# An antibody Fv against a Thermobaculum terrenum response regulator receiver protein

Target sequence: MVCSVAKGRILLVEDSLPTLLFLSDVLEDEGYEVKALSESSEVLKVVGEFMPDVIISDINMPAIDGVTLSSIVRRSFPDLPIILCSATRPKPRQQHILDKLQHCYFRIKPLCVQELLSLLEKLVE

Starting Fv: VH: EVQLVESGGGLVQPGGSLRLSCAASGFTINSYRMHWVRQAPGKGLEWVASIRLRGLYTYYADSVKGRFTISADTSKNTAYLQMNSLRAEDTAVYYCARGNGRRSLLGFAPGYWGQGTLVTVSS VL: DIQMTQSPSSLSASVGDRVTITCRASQSTNDLLAWYQQKPGKAPKLLIYSASKLQSGVPSRFSGSRSGTDFTLTISSLQPEDFATYYCQQVYYGLWTFGQGTKVEIK

A model of the two together, with the target as the first chain:
């Protein structure tokens, strides 16, 4: 007998391994299916294979930052919600790009776990 | 009805090893987070390690990382702390605790505690 | 690493007094903060979790609150059984950090 169905499917992109572990633990414990990436290079492939309901990504990452990643993802996935996280407010150039993107949500680090979970419930209806 | 009983403490020389046990009753350890917290004589509380067995998530304080290993055996409903390369500063009463509830928001707070077991590391 | 600084380190108070204990985080943090009471020779007892939520079985004279990086435990009317050492504990990205403790003594 199947005891539960996952609340949703989360793709988590975070280059800090301790943070990646902690957020994966929290999200799985709350009933989400989580795919975790420690870098941004494989995100489009993984989105296609995993079919997440939401992407949670850090902004400041090597190679491809989260704002640029959001633009790339939006080309192929116009409605996929993306939560972007940063310790600081977006720089003016980043904010300009974010203002043009739909379904992108910004949160300042450190994340309040309760606020993150509440946002996810709304986005993953 | 929730009970946690620590055992395995004792006197050990520096560089030695001990394994602490935390026998749980009144709940299934696979459904909760388990924590080890220590308190040196006359000092404050210091977190040591945590585990969520379902999903196998483990966490260690920097002071013990690489030397201590937290684990559990669901068939015995028992959590363990394997302590290697012990040092004098590891001398403390070691408490086992269960997370306050099953979910992450409740389970991160150690809510139910055992009586503690004393570990003394000295020549 | 996040540090939690409790103040005061000790205080003397009389039965009936309002007592306030503060933990300050060294950096911005989340609401995963708990308060514990510990009496000599005993294990700690959880009072407050998630910064402000009262644990079952704990008297309503205990409350927790937050303002920015300051977390506060308040005992609205101190009782004889409340003389103990109090600890806060923060969880921050897989790190559990206790404050150094506050001893509450009889005046």
């Amino acid at each position: 007998m199947v005891c539960s169905v996952a609340k949703g499917r989360i793709l988590l992109v975070e280059d800090s391994l301790p943070t990646l572990l902690f957020l994966s633990d929290v999200l799985e414990d709350e009933g989400y299916e989580v795919k975790a990436l420690s870098e941004s290079s494989e995100v489009l492939k993984v989105v296609g294979e995993f079919m997440p309901d939401v992407i949670i990504s850090d902004i400041n990452m090597p190679a491809i930052d989260g704002v640029t990643l959001s633009s790339i993802v939006r080309r192929s996935f116009p409605d996929l919600p993306i939560i972007l996280c940063s310790a600081t407010r977006p720089k003016p150039r980043q904010q300009h790009i974010l203002d043009k993107l739909q379904h992108c949500y910004f949160r300042i680090k450190p994340l309040c776990v309760q606020e993150l979970l509440s946002l996810l419930e709304k986005l993953v209806e | 009805e929730v009970q946690l009983v620590e055992s395995g403490g004792g006197l050990v020389q520096p560089g030695g090893s001990l394994r602490l046990s935390c026998a749980a009753s009144g709940f299934t350890i696979n459904s909760y987070r388990m924590h080890w917290v220590r308190q040196a004589p006359g000092k404050g509380l210091e977190w040591v390690a945590s585990i969520r067995l379902r999903g196998l998530y483990t966490y260690y304080a920097d002071s013990v990382k690489g030397r201590f290993t937290i684990s559990a055996d669901t068939s015995k409903n028992t959590a363990y702390l394997q302590m290697n390369s012990l040092r004098a500063e590891d001398t403390a009463v070691y408490y086992c605790a269960r997370g306050n509830g099953r979910r992450s928001l409740l389970g991160f707070a150690p809510g139910y505690w055992g009586q503690g077991t004393l570990v003394t590391v000295s020549s | 690493d996040i540090q939690m600084t409790q103040s005061p380190s000790s205080l003397s108070a009389s039965v009936g007094d309002r007592v306030t204990i503060t933990c300050r985080a060294s950096q911005s943090t989340n609401d995963l903060l708990a308060w514990y009471q510990q009496k000599p020779g005993k294990a700690p007892k959880l009072l407050i979790y998630s910064a402000s939520k009262l644990q079952s079985g704990v008297p309503s004279r205990f409350s927790g609150s937050r303002s920015g990086t300051d977390f506060t435990l308040t005992i609205s009317s101190l009782q004889p059984e409340d003389f103990a050492t109090y600890y806060c504990q923060q969880v921050y990205y897989g790190l559990w950090t206790f404050g150094q403790g506050t001893k509450v003594e009889i005046k």

The site on the receiver protein combined a helical stretch from P18 to E30, partly hydrophobic and partly acidic, with the P110–C112 loop and the helix after it. Binder residues are labelled heavy or light, and unlabelled residues are the target's. Numbering is sequential along each chain.

Nothing here was measured: every structure and effect is a prediction. Each mutant was built on and compared with the parent, the best design up to that point.

## The contacts around F22 and D25

Engineered into the starting design, the heavy Y57R mutation was predicted to loosen binding greatly. This CDR-H2 tyrosine had lain against L21, S24, D25 and E28 and hydrogen-bonded to E28. The arginine mutant could not be placed reliably on the target. Despite the nearby acids, a flexible cation was apparently no substitute for a flat ring.

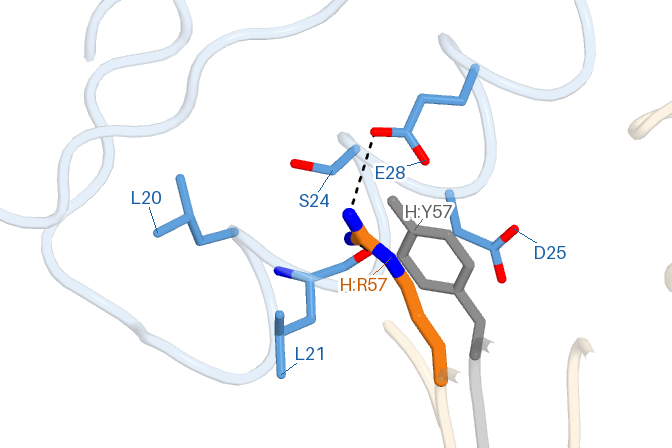
Heavy Y57R beside L21, S24, D25 and E28, with the old side chain gray, the new one orange and target residues blue. Throughout, dashed lines are the polar contacts of just the one model drawn; the text follows the consensus of the predictions, so the two can differ.

Heavy R52K and light G94R, applied together, yielded a much looser predicted binder. In CDR-H2, the lysine kept the arginine's salt bridges to D25 and D29. In CDR-L3, the glycine had only grazed F22, whereas the new arginine rested on P18. Nearby, light Y93 lost its hold on P110 and L111, while light Y92 gained backbone partners in that loop. Neither mutation could be blamed separately.

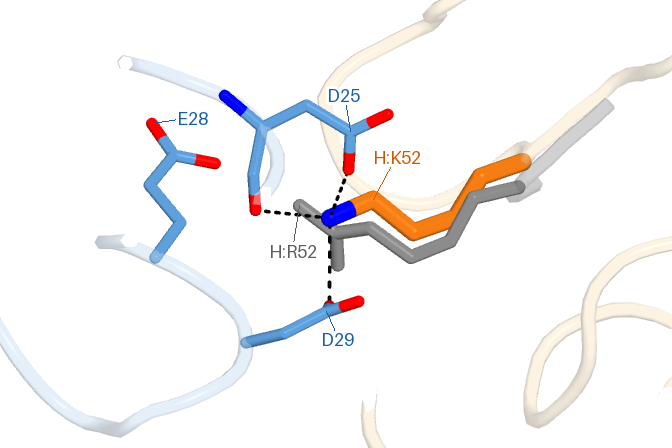
Heavy R52K with D25, E28 and D29.

With heavy F108V in place, the binder roughly matched the parent in the model. The smaller CDR-H3 side chain hardly reached F22, but light L32 picked up contact with that ring, which may have compensated. The phenylalanine was retained.

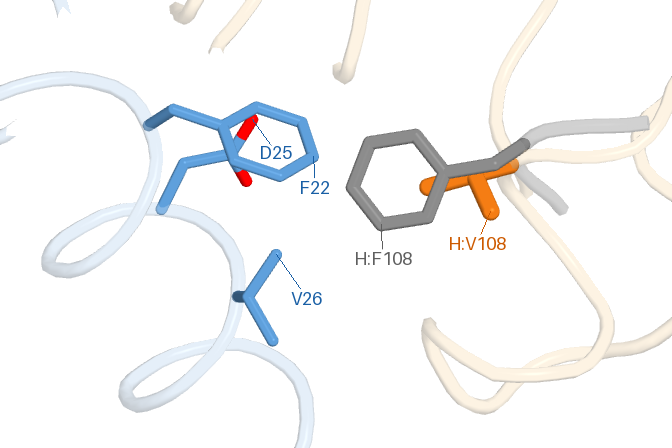
Heavy F108V with F22, D25 and V26.

The mutant pairing heavy Y59H with light S28L was computed to bind more loosely. The CDR-H2 histidine preserved the tyrosine's hydrogen bond to D25 and contact with F22, and it also met L21. The CDR-L1 leucine made only glancing contact with P110, where serine had fitted closely. Either the smaller ring or the bulkier leucine could have been responsible.

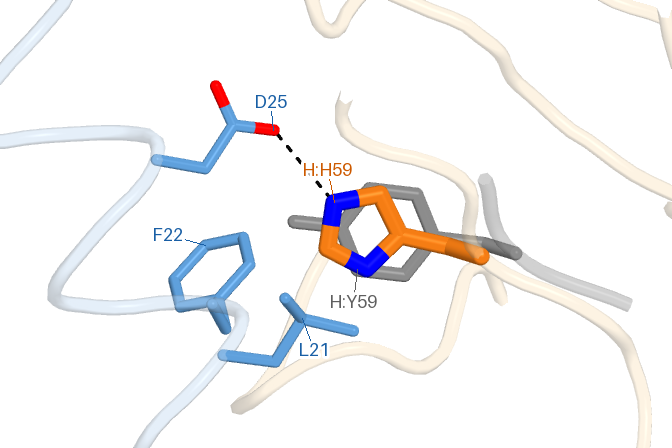
Heavy Y59H with L21, F22 and D25.

## CDR-L1 and the contacts along the acidic helix

Given light L33F, the mutant was expected to surpass the parent in binding, and it became the new parent. Neither side chain at this CDR-L1 position made lasting contact with the target, and light Y93 actually let go of P110 and L111. The contacts did not explain the gain, though the ring may have changed how the loops were supported.

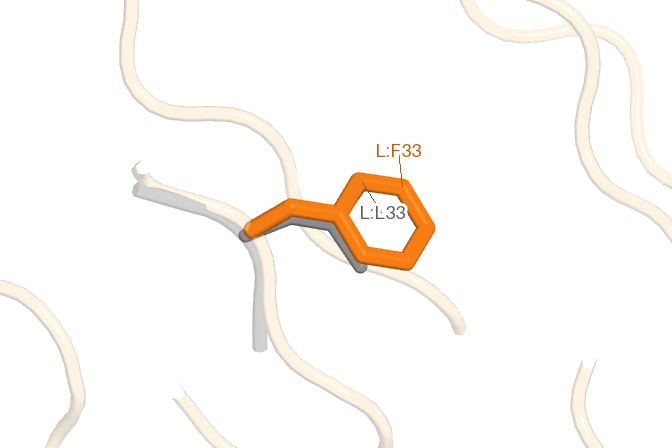
Light L33F, with no target residue near enough to draw.

Heavy Y57D with light Y93R was thought to leave the binder far less able to bind. No dependable pose emerged once both rings were gone, the first from the L21–E28 surface and the second, in CDR-L3, from T19 and F22. Aspartate beside D25 and E28 would plausibly be repelled, but the pairing hid each mutation's share.

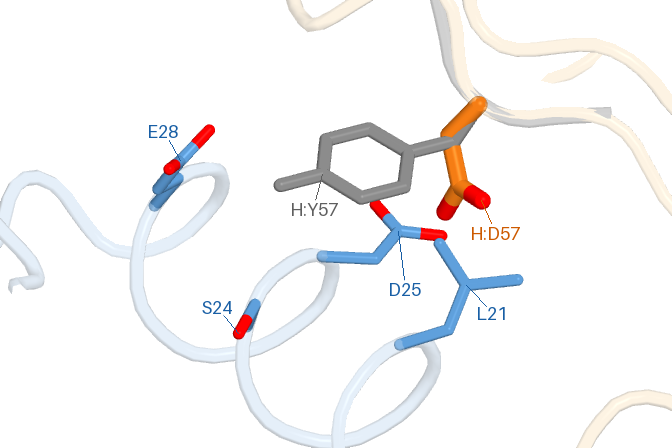
Heavy Y57D, overlaid on the parent's pose, with L21, S24, D25 and E28.

Introduced into CDR-H3, heavy S104L loosened predicted binding. In this parent, the serine had hydrogen-bonded to E30 through both backbone and side chain. Leucine lost both bonds and merely brushed D29, E30 and L117, suggesting that a bulky hydrophobic group fitted this acidic edge poorly.

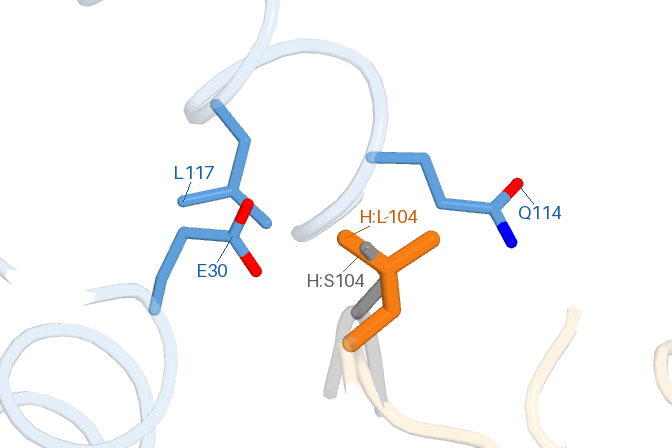
Heavy S104L with E30, Q114 and L117.

Heavy Y57F yielded a binder modelled as about equivalent to the parent, which was kept. Phenylalanine gave up the hydrogen bond to E28 but still covered L21, S24, D25 and E28. Alongside the arginine and aspartate mutants, this implied that the ring mattered more than its hydroxyl.

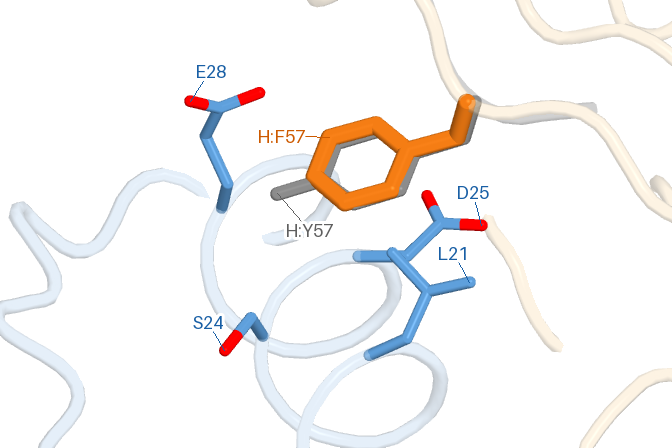
Heavy Y57F with L21, S24, D25 and E28.

## CDR-L3 and the rim of the interface

With light Y93N in place, the binder outperformed the parent in predicted binding, and the mutation was carried forward. Tyrosine had leaned on T19 and F22. Asparagine sat against P18 and T19 and hydrogen-bonded to T19, while heavy Y59 lost contact with F22. A compact side chain may have been easier to fit at this end of the helix.

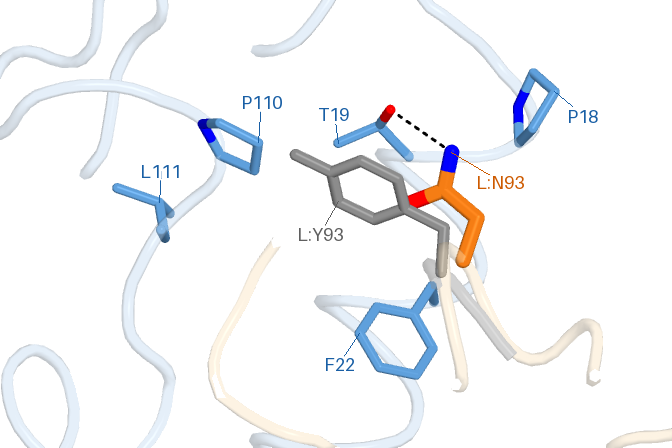
Light Y93N with P18, T19, F22, P110 and L111.

The light T29I mutant was predicted to bind more loosely. The CDR-L1 threonine had only skimmed P110, and isoleucine made no persistent target contact. So small a contact change hardly accounted for the loss, and an effect on loop shape was one possibility.

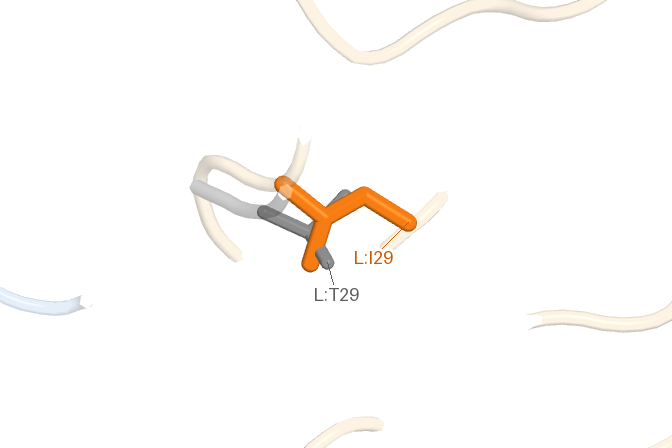
Light T29I, with the parent overlaid on the mutant's pose and no target residue near enough to draw.

Given heavy A109S, the mutant was expected to bind about as well as the parent, and it was not adopted. Neither residue at this CDR-H3 position engaged the target consistently, so the added hydroxyl had no evident partner there.

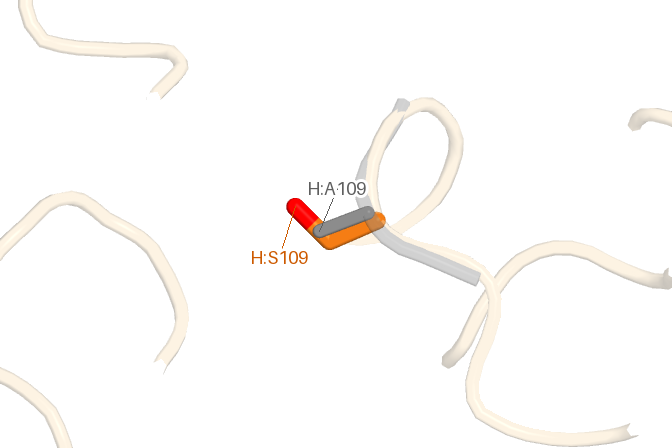
Heavy A109S, with no target residue near enough to draw.

Heavy R54K with heavy R103G was thought to leave the binder better able to bind, and both passed into the new parent. Heavy R54, in CDR-H2, had already lost its starting salt bridge to D29, and lysine found no steady partner either. Heavy R103, in CDR-H3, had rested on E30 and bonded to its backbone, but lay near the positively charged K7. Glycine scarcely contacted D29 and E30. Heavy Y59 regained F22, and heavy S104 lost a hydrogen bond to D29. Relief of repulsion from K7 might have helped, although neither mutation was tested alone.

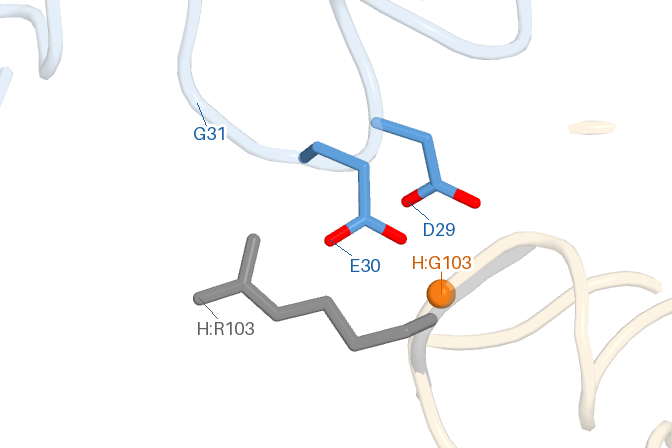
Heavy R103G with D29, E30 and G31.

## The light chain from V113 to T19

Engineered into CDR-L1, light L32K sharply weakened predicted binding. Leucine had nestled against F22 and V113, whereas lysine held no stable contact. The pose shifted, and light D31 lost its contacts with C112 and V113, including a bond to the V113 backbone. This hydrophobic patch probably could not accommodate a charge.

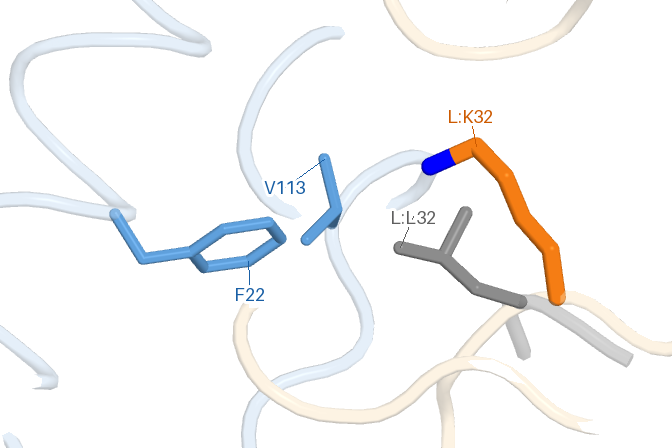
Light L32K with F22 and V113.

Heavy S104A and light N93D together yielded a binder computed to be on a par with the parent, and neither was kept. Alanine stayed against V26 but lost the backbone hydrogen bond to E30, while heavy G103 gained one to D29. Aspartate reproduced asparagine's contacts with P18 and T19. Compared with the leucine mutant, this suggested that heavy position 104 needed small size more than a hydroxyl.

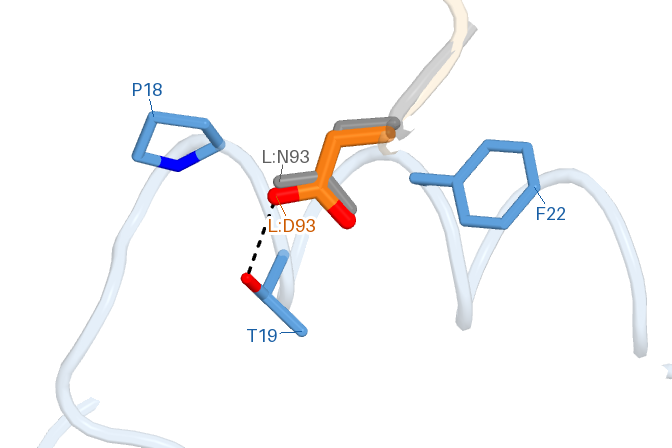
Light N93D with P18, T19 and F22.

With light N93I in place, the binder approximately matched the parent in the prediction. Isoleucine exchanged the P18 and T19 contacts, hydrogen bond included, for hydrophobic contact with F22. The bond to T19 therefore seemed replaceable.

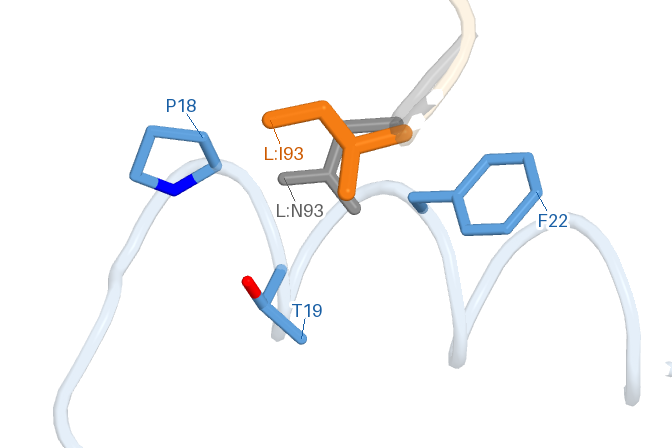
Light N93I with P18, T19 and F22.

Light N93D on its own was modelled to bind much like the parent. Aspartate, close to asparagine in shape, again lay against P18 and T19 and bonded to T19, with no apparent cost from its charge. This also indicated that heavy S104A had been roughly neutral in the earlier pair.

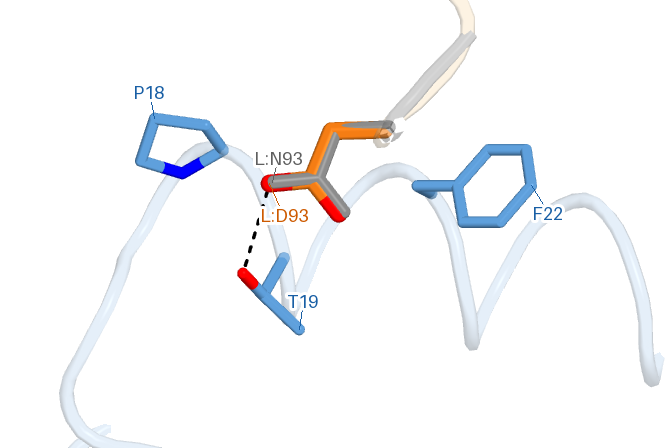
Light N93D as a single mutation, with P18, T19 and F22.

Given light K53S and light N93V, the mutant was expected to roughly equal the parent in binding, and the parent stood. The CDR-L2 serine lost the lysine's hydrogen bond to Q114. Valine contacted T19 and F22 without bonding to T19. Neither bond looked essential, although offsetting effects could not be excluded.

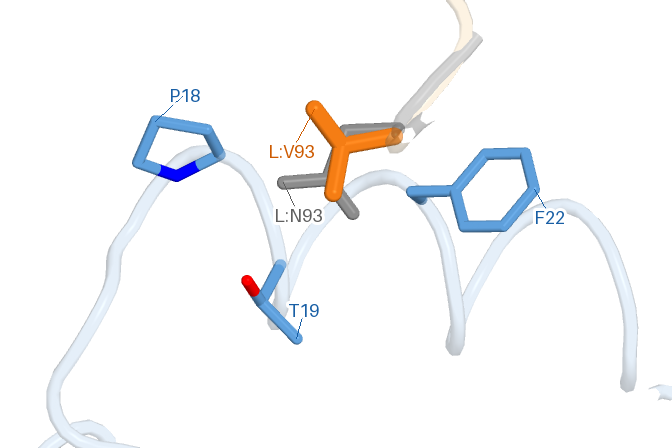
Light N93V with P18, T19 and F22.

## The resulting interface

The best design carried light L33F, light Y93N, heavy R54K and heavy R103G. It was predicted to bind far better than the starting Fv, with a confidently modelled interface.

Final Fv: VH: EVQLVESGGGLVQPGGSLRLSCAASGFTINSYRMHWVRQAPGKGLEWVASIRLKGLYTYYADSVKGRFTISADTSKNTAYLQMNSLRAEDTAVYYCARGNGRGSLLGFAPGYWGQGTLVTVSS VL: DIQMTQSPSSLSASVGDRVTITCRASQSTNDLFAWYQQKPGKAPKLLIYSASKLQSGVPSRFSGSRSGTDFTLTISSLQPEDFATYYCQQVYNGLWTFGQGTKVEIK

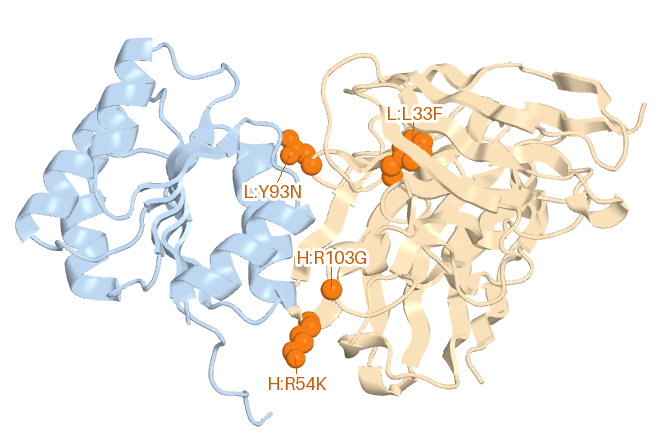
The whole final complex, with the target pale blue, the binder pale orange and side chains that differ from the start as orange spheres.

The predictions favored an aromatic ring at heavy 57 across L21–E28 and a hydrophobic side chain at light 32 against F22 and V113. Heavy R33 and heavy R52 supplied positive charge to D25 and D29, and heavy Y59 bonded to D25, though none was varied alone. Heavy F108 contacted F22, with valine tolerated there, while heavy L105 and light D31 held the V113–Q114 region.

Smaller residues were favored at the edges: serine or alanine at heavy 104, and asparagine, aspartate, isoleucine or valine over tyrosine at light 93. Away from direct contact, the models preferred phenylalanine at light 33 and threonine at light 29. They argued against charge at heavy 57 or light 32, bulk at heavy 104, and assuming that an acidic site will reward every added cation.